Researcher: The target is an HNH endonuclease from Bacteroidota, possibly just one domain of it. The site mixes aromatic and aliphatic side chains with charged ones, across loops and a helix. How does a helical minibinder cover the greasy parts while satisfying the polar groups around them?

Target: MRKGISAKLKQQIALRANFRCEYCLLPDKVSFYNFHIDHIRSLKHGGSSEVDNLAYCCPDCNHFKGTDIGSYTIDDELVRFFNPRIELWKDNFEIINGLILSKTDIAKVTEQIFKFNDVDRVIFRIELIKLGLY

Starting binder: MITAKEVLELIKKSKNSLKLLFLLAKVMAENDEVSEEIMDEAIDTVIEQEGGDPNDPEIKERYRSVVEYLLEENLKYKEKKEKR

Computed backbone of the complex, before any changes:
């Protein structure tokens, strides 16, 4: 039996996220595609569909995250991805000139796997910053 | 200086022109070249390039709302810049 996340729940999650990707902070108003409801711990890895395991997620972050839940640091230590339900974005990341800089190991593996700083994403954020939209 | 018509021609000649839609909005605002015809044609072209149906009203409205939003924000930015 297949389960989906209801349209009402999707709207509740979007409102909770202030209509921004909870990973890269991209506003949904500038996206040509609908944002996704991401299972922070993916269903493949036994995550629930309860609201404390759900995140509002832009198409790029959703694509690059896939079903992954973590990755390895340069020192070969396994580290989970940033979890917007239990961690503060500002404690893990900062934005400088459109770049999302990582302050922790959790942030670093997230930034690298989600490809926050692919050149086209950085350039777009620079333009949004000029407009006061990011 | 690139014109809105020239951006439309780039969109027609390019693959994966999604990002050229935000350049179009910027150029339209900067040059006072707001044109429904250019916007509509550019949107249809990019929807087709992305594998969509430009006659699907949900897809068309999504693209239109994003381009119009970016156009409005670029016009506001231009007005602030011109008052300085």
């Amino acid at each position: 039996m297949r389960k989906g996340i209801s349209a009402k729940l999707k709207q509740q999650i979007a409102l909770r996220a202030n209509f921004r990707c909870e990973y890269c902070l991209l506003p949904d108003k500038v996206s040509f595609y609908n944002f996704h409801i991401d299972h922070i711990r993916s269903l493949k890895h036994g995550g629930s569909s309860e609201v404390d395991n759900l995140a509002y997620c832009c198409p790029d972050c959703n694509h690059f995250k896939g079903t992954d839940i973590g990755s390895y640091t340069i020192d070969d230590e396994l580290v989970r991805f940033f979890n917007p339900r239990i961690e503060l974005w500002k404690d893990n990341f900062e934005i400088i000139n459109g770049l999302i800089l990582s302050k922790t190991d959790i942030a670093k593996v997230t930034e690298q796997i989600f490809k926050f700083n692919d050149v086209d994403r950085v350039i777009f954020r620079i333009e949004l910053i000029k407009l006061g939209l990011y | 200086m690139i014109t809105a018509k020239e951006v439309l021609e780039l969109i027609k000649k390019s693959k994966n022109s999604l990002k050229l839609l935000f350049l179009l909005a910027k150029v339209m605002a900067e040059n006072d070249e707001v044109s429904e015809e250019i916007m509509d044609e550019a949107i249809d072209t990019v929807i087709e390039q992305e594998g969509g149906d430009p006659n699907d009203p949900e897809i068309k409205e999504r693209y239109r709302s994003v381009v119009e939003y970016l156009l409005e924000e670029n016009l506001k930015y231009k007005e602030k810049k011109e008052k300085r």

Modeller: All the structures and binding outcomes here are computed, and none has been measured. At the start, binder helices 2 and 4 surround the target's loop residue F32. Binder K19 and K26 form salt bridges with D120 and E127 on the target's helix. Each mutant is compared with the working design, the best so far.

Researcher: I only have budget for replacements that improve binding. Does L18K with E50Q qualify?

Modeller: It qualifies; predicted binding goes up. On helix 2, K18 keeps leucine's contact with target F32 and also reaches Y33. On helix 3, Q50 gives up glutamate's hydrogen bond to Y33. Binder F22 gains contact with F32 while V67 loses it. This mutant alone cannot separate the two replacements, and both enter the working design.

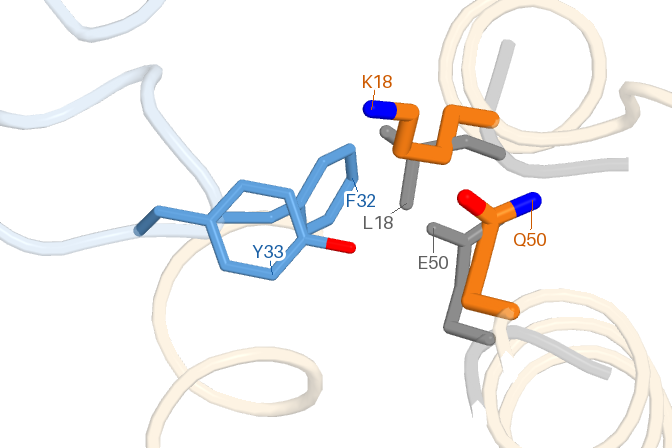
L18K and E50Q beside target F32 and Y33, with old side chains gray, new ones orange and target residues blue. In every panel, a dashed line is a polar contact in that particular model; the text counts only contacts that most of the models share.

Researcher: Does the binder bind better with E73I?

Modeller: No, it is predicted to be far worse. E73, on helix 4, rests against target L133. Isoleucine might seem a natural partner for leucine, but no reliable bound arrangement emerges, so contacts cannot explain the loss.

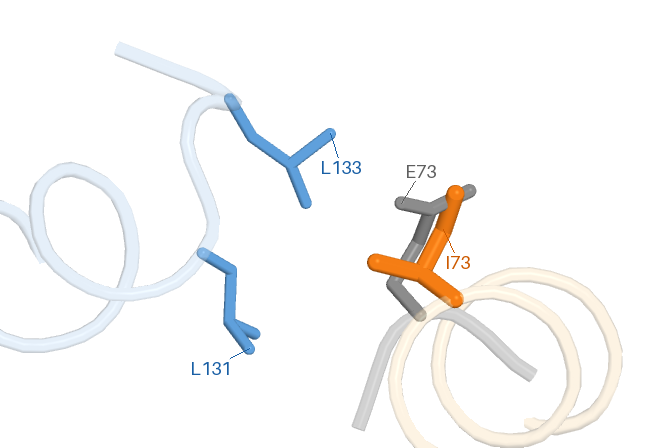
E73I with target L131 and L133.

Researcher: Tighter or looser after V66M?

Modeller: Much looser, by prediction, with no convincing complex. V66 on helix 4 sits against target V30 and F32. I infer that the space suits a compact side chain and methionine is too long.

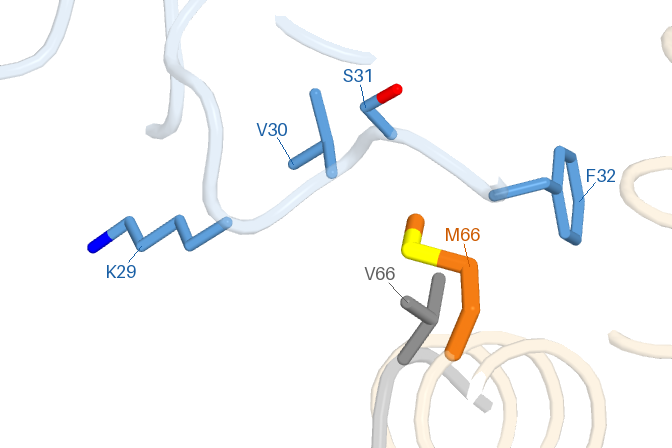
V66M with target K29, V30, S31 and F32.

Researcher: Does the Y69R mutant bind more tightly than the working design?

Modeller: No; computed binding is far weaker, and the binder's placement becomes uncertain. Y69 on helix 4 spans target K29, V30 and L133. Arginine probably cannot reproduce the ring's fit, and it brings positive charge near a lysine.

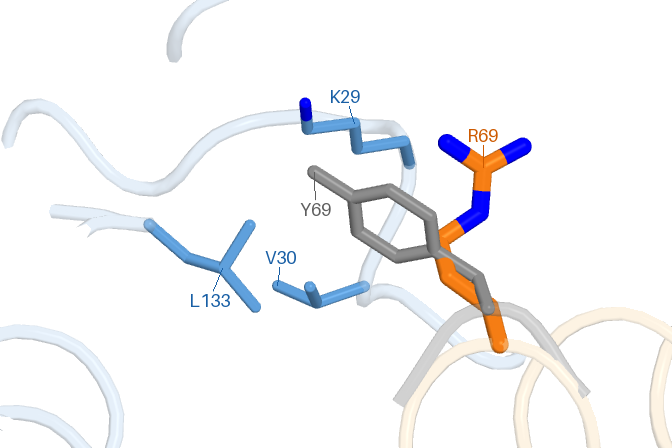
Y69R with target K29, V30 and L133.

Researcher: Does F22M count as an improvement?

Modeller: It doesn't; predicted binding goes down. F22 on helix 2 touches both F32 and F124 of the target. Methionine keeps F124 and reaches E127 but loses F32, while binder Y63 gains packing on Y33. An aromatic ring seems better at joining the two phenylalanines.

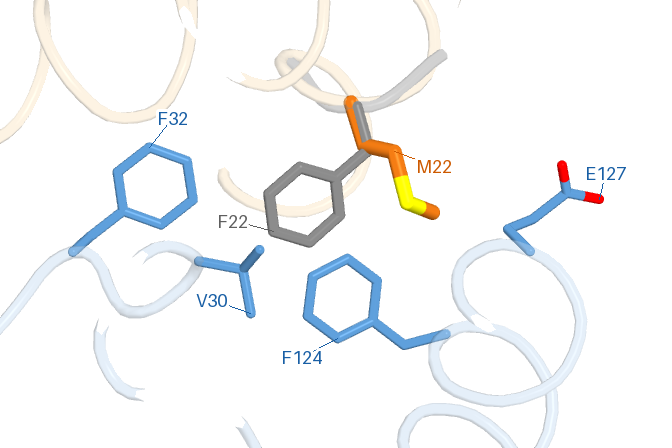
F22M with target V30, F32, F124 and E127.

Researcher: Is binding better with F22Y?

Modeller: Yes, it is predicted to be better. Tyrosine keeps both aromatic contacts and adds a hydrogen bond to the backbone of target V30, plausibly securing the ring against the loop. Binder Y63 loses its hydrogen bond to Y33. Y22 joins the working design.

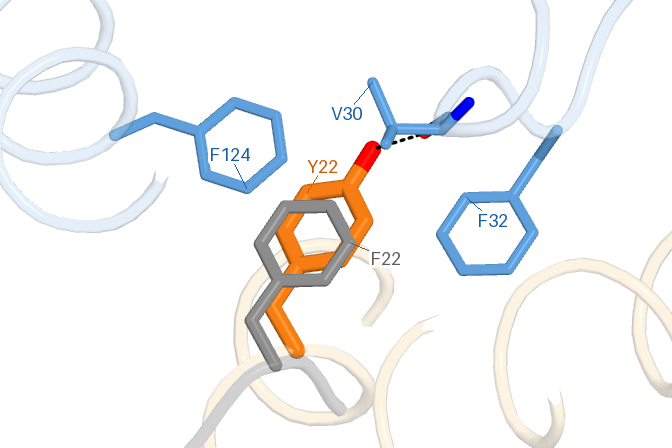
F22Y with target V30, F32 and F124.

Researcher: Is it tighter or looser with V66K?

Modeller: Far looser in the prediction, with no dependable bound structure. Like methionine, lysine is longer than valine, and it also puts a charge where valine meets the nonpolar target V30 and F32. Both results suggest a snug space.

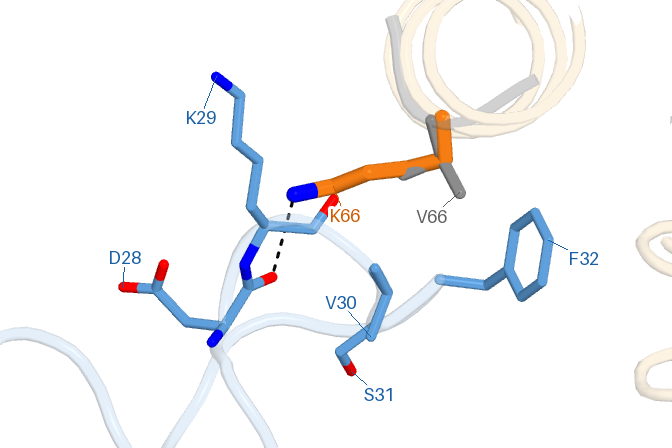
V66K with target D28, K29, V30, S31 and F32.

Researcher: Does R62N bind more tightly than the working design?

Modeller: No; binding is expected to be much weaker. From helix 4, R62 hydrogen-bonds to target N34 and the backbone of S31 and Y33, and lies against F32. Asparagine only grazes F32, presumably too short to reach that network. Binder Y63 regains its bond to Y33, which does not make up the loss.

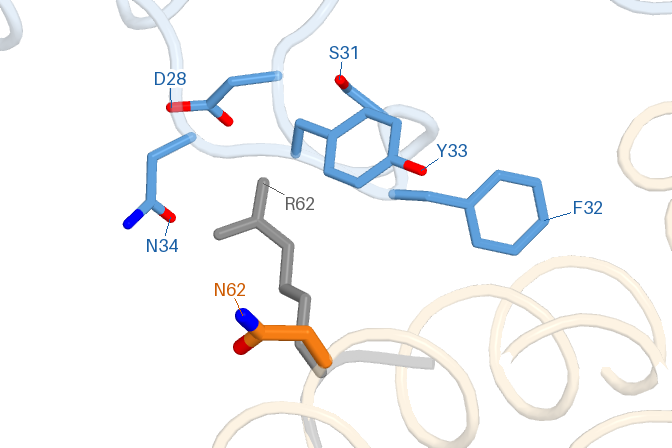
R62N with target D28, S31, F32, Y33 and N34.

Researcher: Would Y22F with N74L earn a place in my budget?

Modeller: It wouldn't; modelled binding goes down. F22 loses the bond to target V30 and the contact with F32, lying instead against F124, E127 and L131. On helix 4, L74 touches L131 just as asparagine does, and binder Y63 again bonds to Y33. Losing the hydroxyl is a likely cause, given F22Y, but N74L's share is unknown.

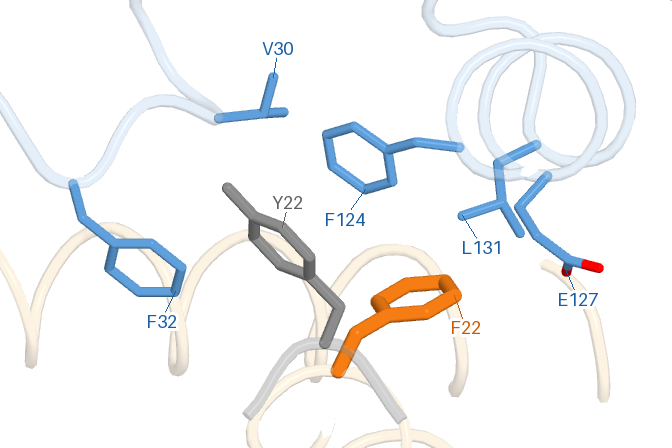
Y22F with target V30, F32, F124, E127 and L131.

Researcher: Does the binder do better with Y63F?

Modeller: Yes, predicted binding is better. In the working design, Y63 on helix 4 contacts target F32 without a hydrogen bond to Y33. Phenylalanine packs against both rings. Shedding a hydroxyl with no steady partner may let it settle more comfortably. F63 is carried forward.

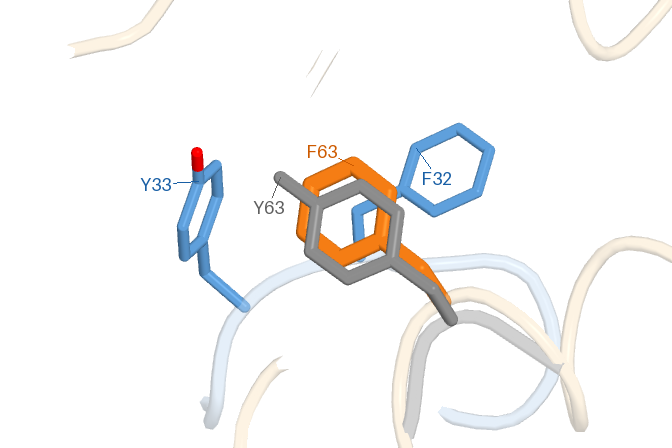
Y63F with target F32 and Y33.

Researcher: Tighter or looser after E73Q?

Modeller: Neither, really, in the prediction, so E73 stays. Glutamine touches target L133 as glutamate does. The charge appears dispensable; set beside E73I, this suggests that a flexible, polar-tipped side chain is what suits the position.

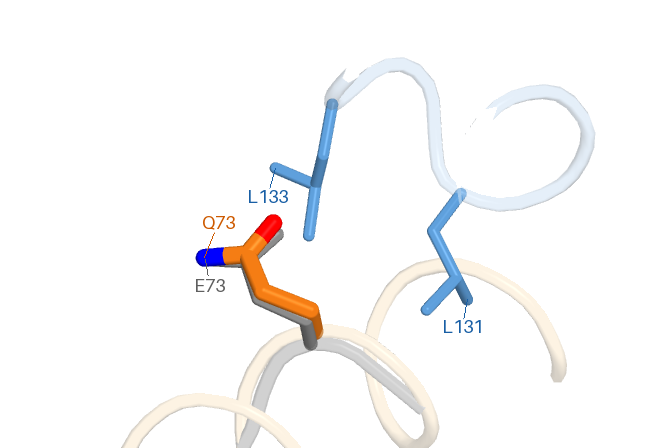
E73Q with target L131 and L133.

Researcher: Does the Y69K mutant bind more tightly?

Modeller: No; predicted binding is far weaker, and no trustworthy complex forms. As with arginine, a flexible cation seems a poor substitute for the ring lying across target K29, V30 and L133.

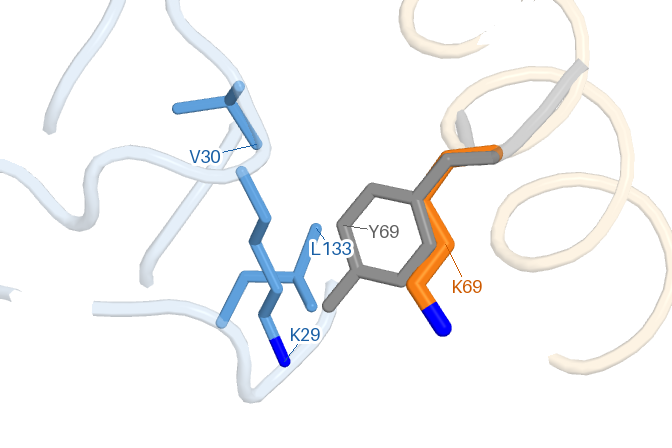
Y69K with target K29, V30 and L133.

Researcher: Does Q50E qualify as a gain?

Modeller: It doesn't; computed binding is flat, and Q50 stays. Glutamate restores the hydrogen bond to target Y33, which glutamine hardly reaches, so that bond seems to add little overall. This hints that L18K drives the earlier paired gain, although the surrounding design now differs.

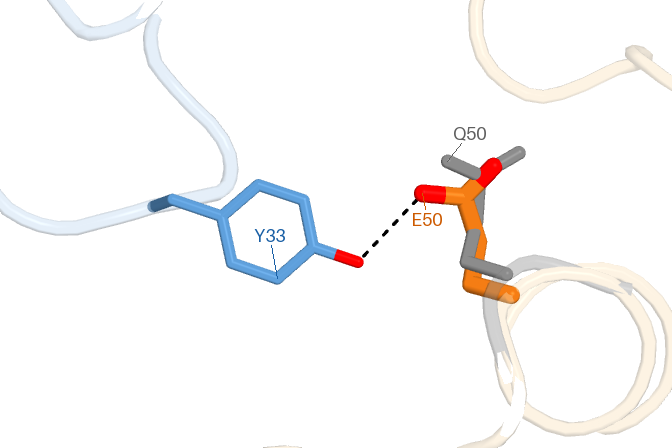
Q50E with target Y33.

Researcher: Is the target bound better with N74Q?

Modeller: No, the prediction is about the same, so N74 remains. The longer glutamine keeps target L131 and adds a hydrogen bond to E127. That bond may merely replace one with water.

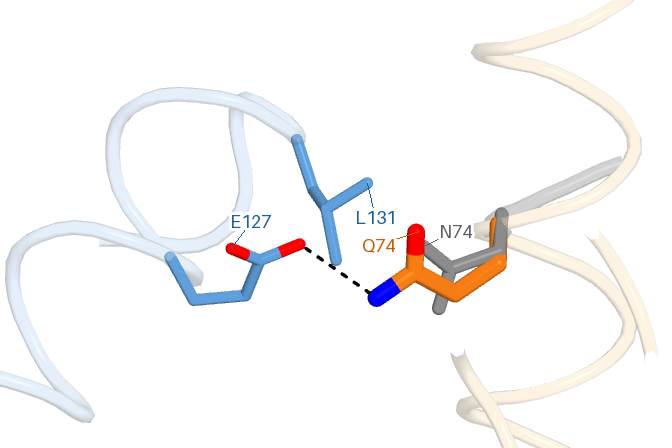
N74Q with target E127 and L131.

Researcher: Tighter or looser with Y69W?

Modeller: Much looser, as modelled. Tryptophan retains target K29 and V30 but loses L133. Being aromatic is apparently not enough; tyrosine's shape seems to matter for reaching all three.

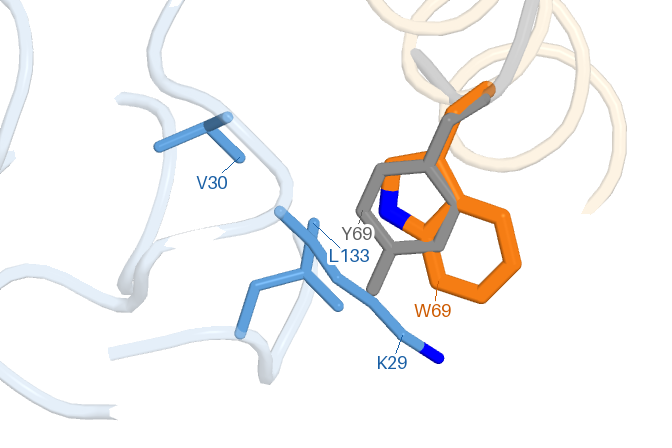
Y69W with target K29, V30 and L133.

Researcher: Does V27I with Y69R bind more tightly than the working design?

Modeller: No; predicted binding is far weaker. Position 27 on helix 2 makes no consistent target contact with either side chain. R69 touches target K29 and hydrogen-bonds to its backbone, but loses V30 and L133. Since Y69R also fares badly alone, it is the likelier cause.

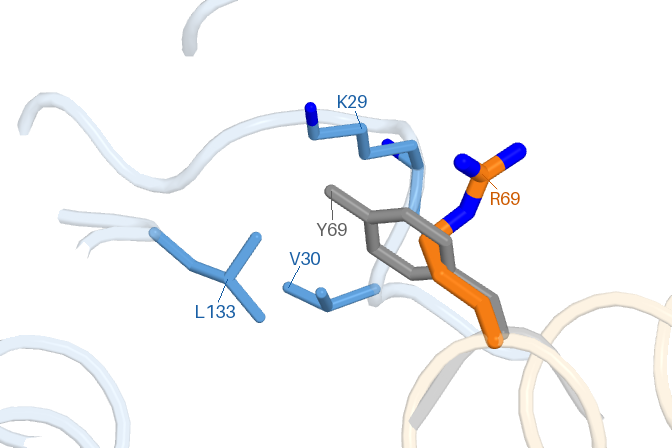
Y69R with target K29, V30 and L133.

Researcher: Is I59L with E73Q worth the budget?

Modeller: It isn't; expected binding is flat, and neither is kept. On helix 4, L59 reaches target Y33, which isoleucine does not steadily touch, while Q73 keeps L133. With E73Q neutral alone, the added contact seems to contribute little.

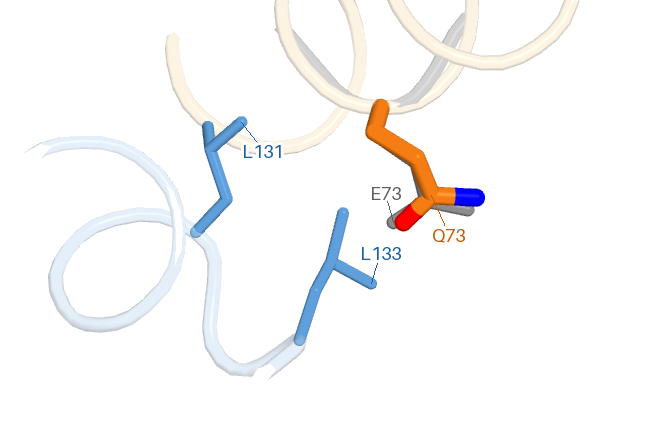
E73Q with target L131 and L133.

Researcher: Which design is best overall?

Modeller: The one carrying L18K, F22Y, E50Q and Y63F. It is predicted to bind far better than the starting binder, with a confidently modelled interface.

Final binder: MITAKEVLELIKKSKNSKKLLYLLAKVMAENDEVSEEIMDEAIDTVIEQQGGDPNDPEIKERFRSVVEYLLEENLKYKEKKEKR

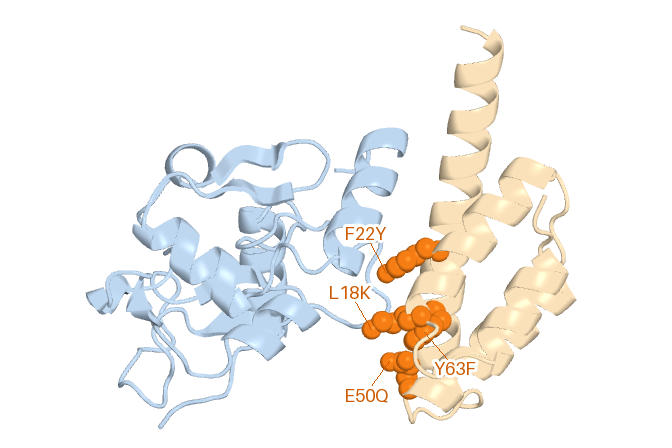
The final complex, with the target pale blue, the binder pale orange and side chains that differ from the start as orange spheres.

Researcher: What does this target want from a binder?

Modeller: The predictions favor enclosing target F32, which binder K18, L21, Y22, R62, F63, V66 and V67 all touch. They favor tyrosine at 22 to join F32 and F124 while bonding to the V30 backbone, and phenylalanine at 63 against F32 and Y33. They also favor long, hydrogen-bonding arginine at 62, compact valine at 66, and tyrosine at 69 across K29, V30 and L133.

Binder positions 50, 73 and 74 tolerate conservative polar replacements, and extra hydrogen bonds at 50 or 74 bring no predicted gain. The binder's K19 and K26 salt bridges persist, as does Y77 against target K130 and L131, but their importance is untested. The predictions argue against methionine at 22, shortening 62, lengthening 66, cations or tryptophan at 69, and isoleucine at 73.